# Mutations in an antibody Fv designed against ribosomal protein uL29

The target was large ribosomal subunit protein uL29 from a Bacteroidota bacterium.

Target sequence: MKAEELRAYTMHELHQLLHQKRKELAELRYKNAQSPLSQAPSAIPALKKTIARILTVLNEKRHERS

Starting Fv, with heavy (H:) and light (L:) chains each numbered sequentially: VH: QVQLQESGPGLVKPSETLSLTCTVSGYSNFIIYRWGWIRQPPGKGLEWIGSINFFGTASYNPSLKTRVTISVDTSKNQFSLKLSSVTAADTAVYYCARLPDPDLVLDDDPEKGFDIWGQGTMVTVSS VL: QSALTQPPSASGSPGQSVTISCTGTSSDIRLGLSVSWYQQHPGKAPKLMIYEVSKRASGVPDRFSGSKSGNTASLTVSGLQAEDEADYYCSSRGPMFRYVFGGGTKLTVL

Here is the predicted structure of the unmutated complex.
């Protein structure tokens, strides 16, 4: 998801999404360590980038509220 | 190469639970895709029911959310649909379909829509 | 949940162009990155034609094109052929990976 789309979310929705994406990243890393997954080398960086975008938008919204 | 096939009972009684399975065959990489269920009542349009990713994270049509559960079994390359408390209004052709997950691909072209569909299975809700 | 509105029917003669509209809220169309179009012949599963507003799916002729303006997405079929007679559905993705389909448009080639 791109930052433009994430800006349409509420802070509550962004926190829910962040929690969910962190859980998915942890599970992907765990499964890949147990048995290598052919798409994990590209999917892990992509998911980390999504998490970073969520955090960026959350930070933007905090500054808007203050 | 990749094929999706719906399976399950074609006849369901009112108030019971509709249960369908989608089996993926051919080359299947579950990680980078979401897997969806779409239905079409006879002579009517398409209605999205919901989708699920590799990790079991589901999204549902709000009008159906209280009655729908989608699940994934990655060891069997299968997704399932359960729709509870069915009525005649739930009579439809049910499709499963594949969708790229924009959060699990690196490039700017992740939103290819539902690019692979099953043939569909007719489910009739009748006494 | 927002519905996408399409005209119930459209028609044109062979060789002409026809445009099918798909109107929603700004969250459905203005955000705009996930608008897709599907073709469905009778008794068949839908086929993806256009994704991300204007990109053609693999094997789709360049006479199929997509665009958007404001809260309206459009599918244009130029050089109409008999095989283009089908139902056409637009779709969009909203927040939390929620998809919505339009009501469909029956395209008749006269």
């Amino acid at each position: 998801m791109k930052a433009e789309e994430l800006r349409a979310y509420t802070m509550h929705e962004l926190h829910q999404l962040l929690h969910q994406k962190r859980k998915e990243l942890a599970e992907l890393r765990y499964k890949n360590a147990q048995s290598p997954l052919s798409q994990a080398p590209s999917a892990i960086p992509a998911l980390k980038k999504t998490i970073a975008r969520i955090l960026t938008v959350l930070n933007e919204k905090r500054h808007e509220r203050s | 190469q990749v094929q999706l096939q719906e399976s399950g009972p074609g006849l369901v009684k009112p108030s019971e639970t509709l249960s369908l399975t989608c089996t993926v065959s051919g080359y299947s990489n579950f990680i980078i895709y979401r897997w969806g269920w779409i239905r079409q009542p006879p002579g009517k349009g398409l209605e999205w029911i919901g989708s699920i990713n590799f990790f079991g994270t589901a999204s549902y049509n709000p009008s159906l959310k209280t009655r729908v559960t989608i699940s994934v079994d990655t060891s069997k390359n299968q997704f399932s649909l359960k729709l509870s408390s069915v009525t005649a209004a739930d009579t439809a052709v049910y499709y499963c379909a594949r969708l790229p997950d924009p959060d699990l691909v690196l490039d700017d072209d992740p939103e290819k829509g539902f690019d692979i569909w099953g043939q569909g299975t007719m489910v009739t809700v009748s006494s | 949940q927002s519905a996408l509105t399409q005209p119930p029917s459209a028609s044109g003669s062979p060789g002409q162009s026809v445009t099918i509209s798909c109107t929603g809220t700004s969250s459905d169309i203005r955000l705009g990155l996930s608008v897709s179009w599907y073709q469905q012949h009778p008794g068949k599963a839908p086929k993806l034609m256009i994704y991300e507003v204007s990109k053609r799916a693999s094997g789709v002729p360049d006479r199929f094109s997509g665009s958007k303006s404001g809260n309206t997405a459009s599918l244009t079929v130029s050089g109409l052929q008999a095989e283009d007679e089908a139902d056409y559905y637009c779709s969009s993705r909203g927040p939390m990976f929620r998809y919505v389909f339009g009501g469909g448009t029956k395209l008749t080639v006269l």

All structures and effects on binding were computed, not measured.

## Round 1

Histidine in place of H:Asp103 left predicted binding essentially unchanged from the starting design, which remained the template. This CDR-H3 position exchanged its salt bridge with target Lys21 for a hydrogen bond, still lay against Met1 and Thr50, and added Leu17. The negative charge therefore appeared dispensable.

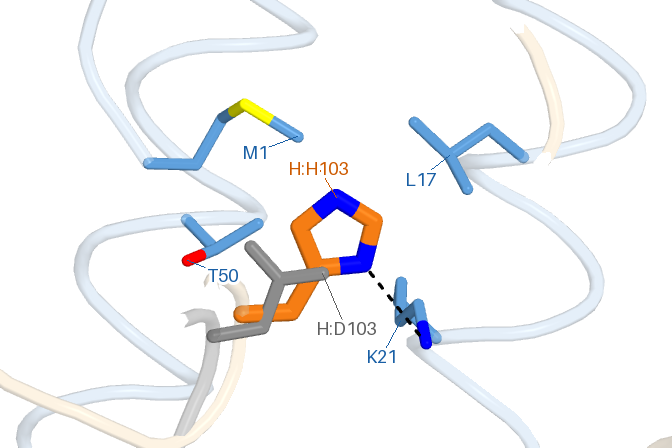
Histidine (orange) in place of H:Asp103 (gray), with target Met1, Leu17, Lys21 and Thr50 (blue). In every panel, a dashed line is a polar contact in that particular model; the discussion ignores those that don't recur across predictions.

## Round 2

With aspartate in place of H:Phe55 and valine in place of H:Leu106, computed binding went down. In CDR-H2, the phenylalanine had covered target Glu24, Glu27 and Leu28; aspartate lost Leu28 and brought negative charge near Glu24. In CDR-H3, valine kept target Ala46 but traded Pro45 for Ser42. Repulsion and lost packing were plausible causes, although neither mutation was tested alone.

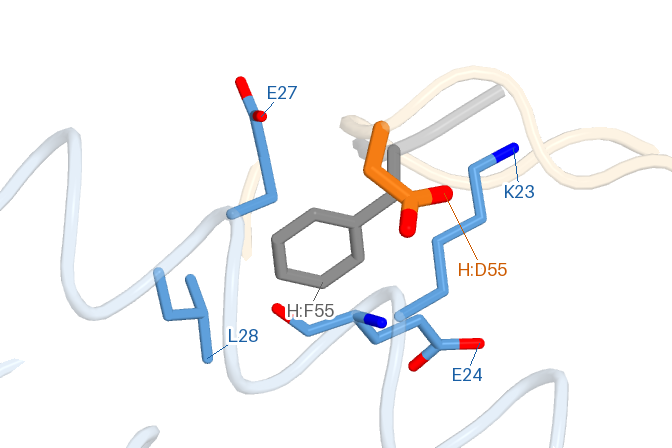
Aspartate in place of H:Phe55, with target Lys23, Glu24, Glu27 and Leu28.

## Round 3

Histidine in place of L:Leu31 made no appreciable difference in silico and was not kept. The CDR-L1 leucine had no persistent target contact, and histidine only grazed target Glu4.

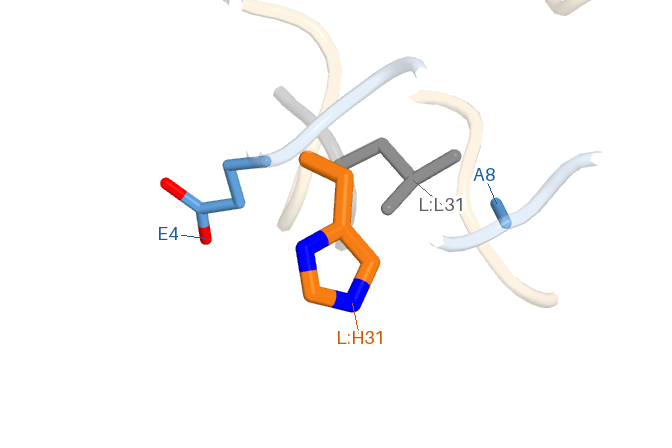
Histidine in place of L:Leu31, with target Glu4 and Ala8.

## Round 4

Leucine in place of H:Asp103 left computed binding level, and the template stood. The salt bridge to target Lys21 disappeared, but leucine rested against Met1, Leu17, Lys21 and Thr50, and L:Phe97 also reached target Leu17. As with histidine, added packing may have offset the lost ion pair.

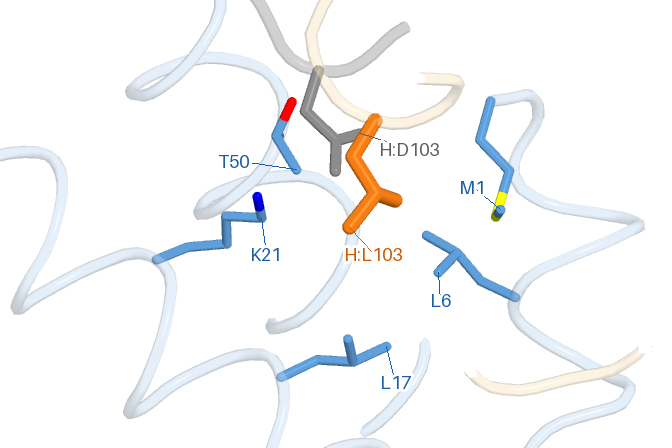
Leucine in place of H:Asp103, with target Met1, Leu6, Leu17, Lys21 and Thr50.

## Round 5

The calculation was indifferent to alanine in place of L:Leu31, which was not adopted. Like histidine, alanine merely brushed target Glu4, suggesting that side-chain size mattered little at this peripheral position.

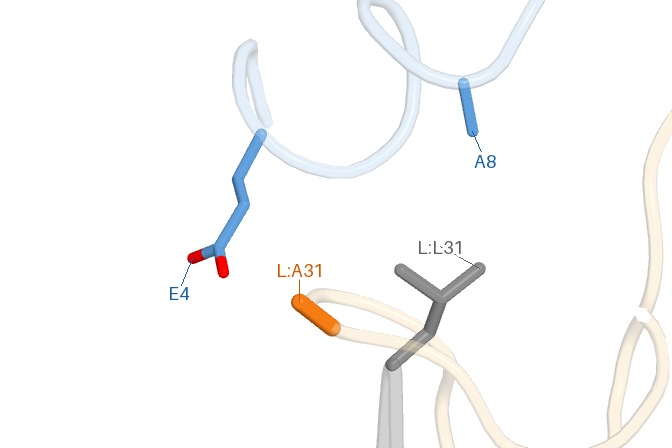
Alanine in place of L:Leu31, with target Glu4 and Ala8.

## Round 6

Isoleucine in place of H:Val105, together with aspartate in place of H:Leu106, improved predicted binding and gave a new template. Position 105 only skimmed target Ala46, before and after. Position 106 gave up packing against target Pro45 and Ala46 for marginal contact with Ala46 and Lys49.

Elsewhere, target Glu13 gained packing from L:Met96 and a salt bridge from L:Arg98. An acidic side chain may have suited the neighborhood of target Lys49, but the faint local contacts did not explain the gain, and neither mutation could be credited separately.

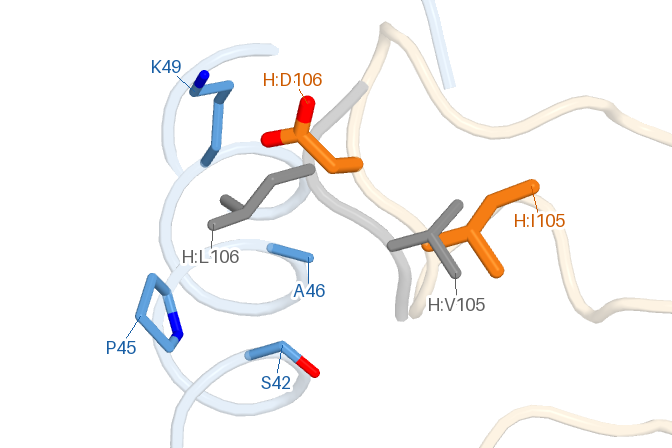
Aspartate in place of H:Leu106 and isoleucine in place of H:Val105, with target Ser42, Pro45, Ala46 and Lys49.

## Round 7

Valine in place of H:Ile31 roughly matched the template in silico and was set aside. The shorter CDR-H1 side chain lost target Leu28 and Leu37 but kept its packing and backbone hydrogen bond with Gln39, which apparently sufficed.

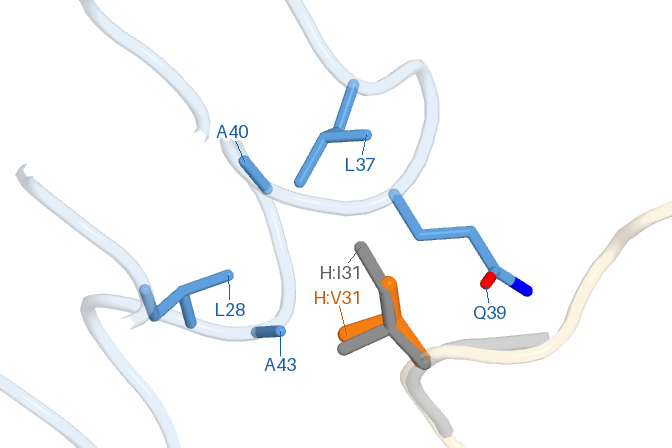
Valine in place of H:Ile31, with target Leu28, Leu37, Gln39, Ala40 and Ala43.

## Round 8

With isoleucine in place of H:Phe55, predicted binding was weaker. Isoleucine still met target Glu24 and Glu27 but fell short of Leu28, while neighboring H:Phe54 shifted from target Lys31 to Leu28. Because this single mutation added no charge, it suggested that the reach and flat face of the ring mattered beyond hydrophobicity alone.

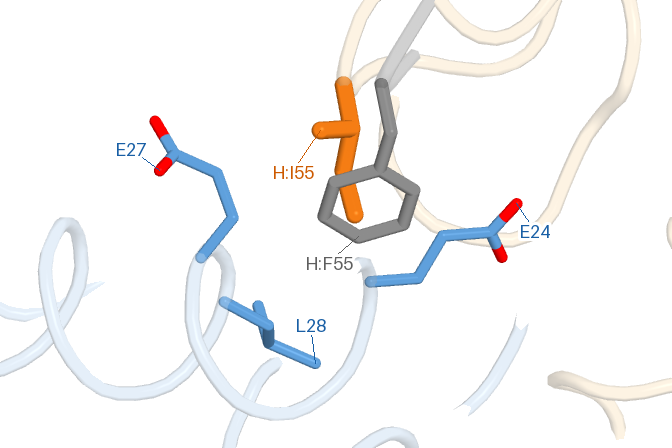
Isoleucine in place of H:Phe55, with target Glu24, Glu27 and Leu28.

## Round 9

Glutamate in place of H:Leu104 was disfavored by the calculation. Both side chains contacted target Leu47, but glutamate put a carboxylate near target Glu24. Like-charge repulsion and the cost of holding a charge against a hydrophobic residue were likely explanations.

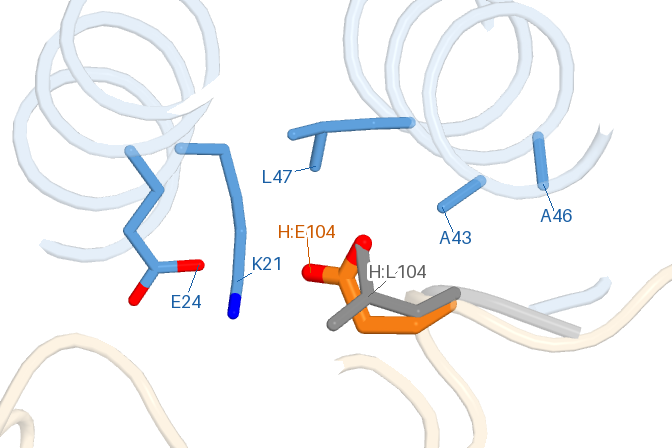
Glutamate in place of H:Leu104, with target Lys21, Glu24, Ala43, Ala46 and Leu47.

## Round 10

A design with leucine in place of H:Ile32 and threonine in place of H:Phe55 underperformed in silico. Position 32 went from packing against target Gln39 to glancing contact with Gln39 and Ala43. Threonine, like the earlier replacements at 55, missed target Leu28, and H:Thr57 lost its hydrogen bond to target Glu24. The result fitted a preference for the ring, though either mutation could have contributed.

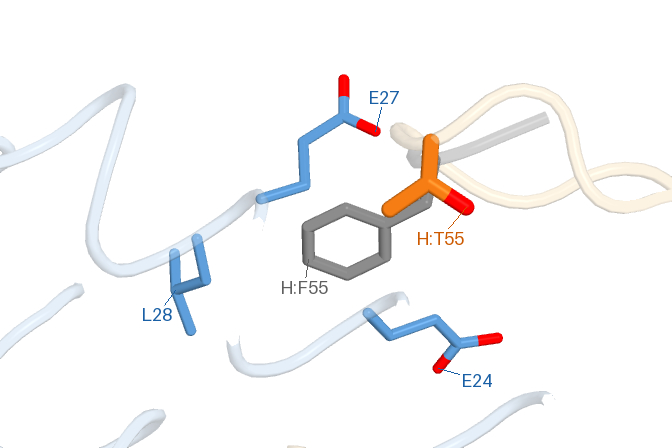
Threonine in place of H:Phe55, with target Glu24, Glu27 and Leu28.

## Round 11

Leucine in place of H:Phe30 had no evident effect on computed binding and was not retained. Both residues made only slight contact with target Gln39, so this CDR-H1 ring seemed to contribute little to the interface.

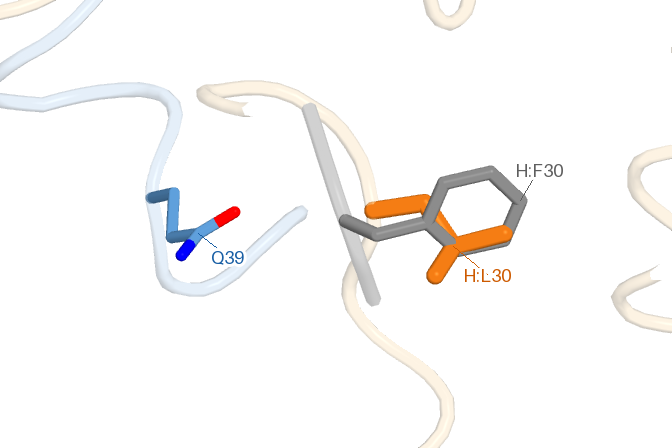
Leucine in place of H:Phe30, with target Gln39.

## Round 12

With alanine in place of L:Pro95, predicted binding was about the same, and the template stayed. Alanine preserved the CDR-L3 contact with target Tyr9, suggesting that a small nonpolar side chain was enough.

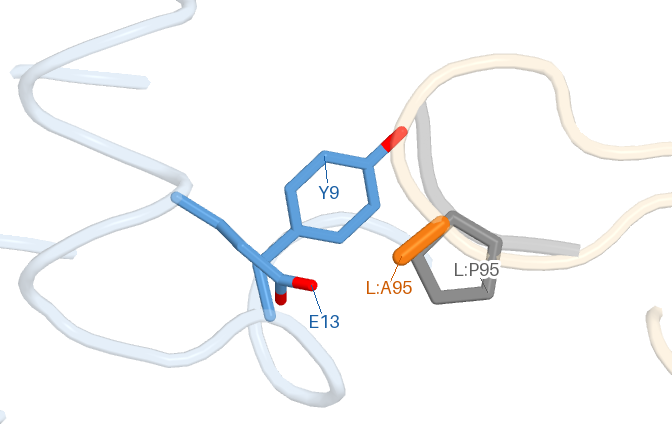
Alanine in place of L:Pro95, with target Tyr9 and Glu13.

## Round 13

Aspartate in place of H:Asn53, combined with methionine in place of H:Pro102, reduced predicted binding. The asparagine had hydrogen-bonded to target Glu24; aspartate, similar in shape but lacking the amide donor, confronted it with a like charge. Position 102 kept its main-chain hydrogen bond with target Met1. The contacts pointed toward position 53, but the pairing left the cause unresolved.

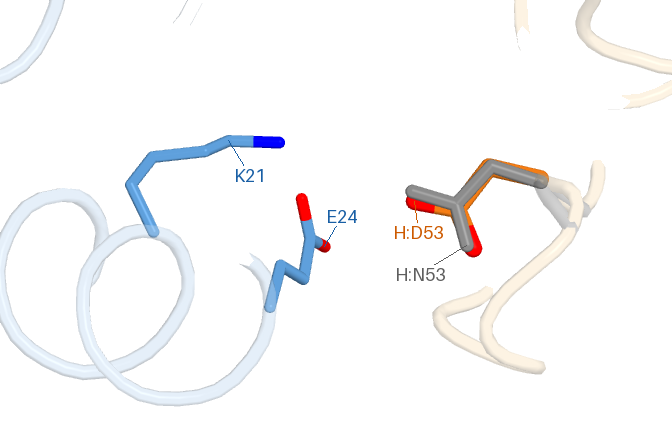
Aspartate in place of H:Asn53, with target Lys21 and Glu24.

## Round 14

Leucine in place of H:Ile31 made predicted binding stronger and entered the template. Leucine kept target Leu28 and Gln39 and reached helical Ala40 and Ala43, though the backbone hydrogen bond to Gln39 was lost. Contact with target Leu37 passed to H:Phe54. Branching farther from the backbone than in isoleucine or valine probably gave a closer fit to this nonpolar patch.

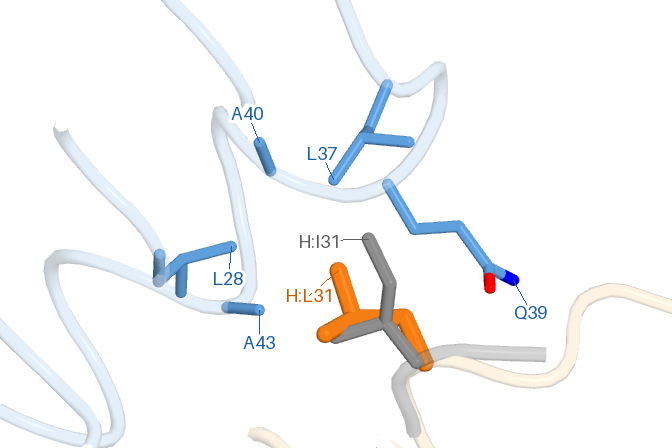
Leucine in place of H:Ile31, with target Leu28, Leu37, Gln39, Ala40 and Ala43.

## Round 15

With glutamate in place of H:Leu99 and lysine in place of L:Leu33, computed binding went up, and both were kept. The CDR-L1 leucine had lain against target Glu4 and Glu5, whereas lysine formed a salt bridge with Glu4. The bridge between L:Arg98 and target Glu13, lost in the previous round, also returned. Charge complementarity was a plausible reason; H:Glu99, like the leucine before it, had no stable target contact, but an indirect contribution could not be excluded.

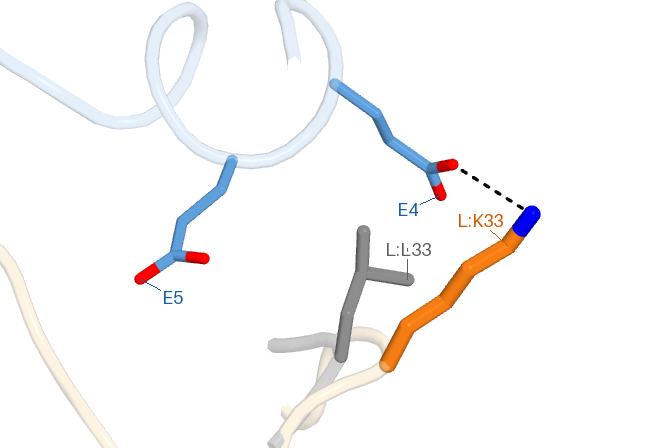
Lysine in place of L:Leu33, with target Glu4 and Glu5.

## Final design and target preferences

The best design carried H:Leu31, H:Glu99, H:Ile105, H:Asp106 and L:Lys33. It far outperformed the starting Fv in silico, and its interface was predicted with confidence.

Final sequence: VH: QVQLQESGPGLVKPSETLSLTCTVSGYSNFLIYRWGWIRQPPGKGLEWIGSINFFGTASYNPSLKTRVTISVDTSKNQFSLKLSSVTAADTAVYYCAREPDPDLIDDDDPEKGFDIWGQGTMVTVSS VL: QSALTQPPSASGSPGQSVTISCTGTSSDIRLGKSVSWYQQHPGKAPKLMIYEVSKRASGVPDRFSGSKSGNTASLTVSGLQAEDEADYYCSSRGPMFRYVFGGGTKLTVL

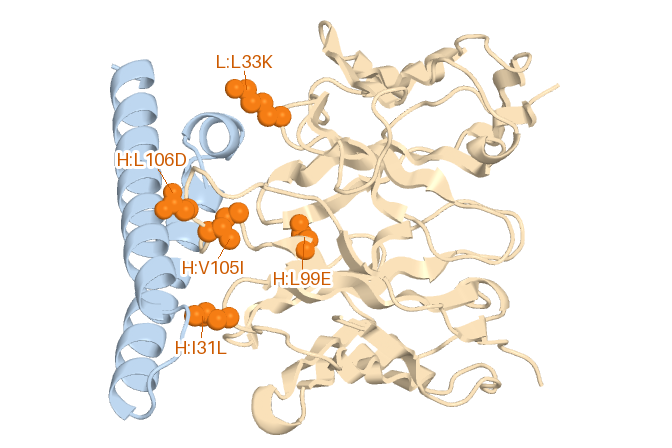
The final complex, with the target pale blue, the binder pale orange and side chains differing from the start as orange spheres.

The predictions favored well-fitted hydrophobic side chains against the target's helices: phenylalanine at H:55 across target Glu24, Glu27 and Leu28, leucine at H:31 against Leu28, Gln39, Ala40 and Ala43, and leucine at H:104 on Leu47. Target Glu24 was met by neutral hydrogen-bond donors, H:Asn53 and H:Thr57.

The preferred model also matched charges. L:Lys33, L:Arg93 and L:Arg98 paired with target Glu4, Glu5 and Glu13, respectively, and H:Asp107 with target Lys49 and Arg53, although none of these bridges was tested in isolation. Positions H:30, H:103, L:31 and L:95 tolerated the replacements tried. The calculations argued against smaller, nonaromatic residues at H:55 and against acidic side chains near target Glu24: every design with one at H:53, H:55 or H:104 had weaker predicted binding.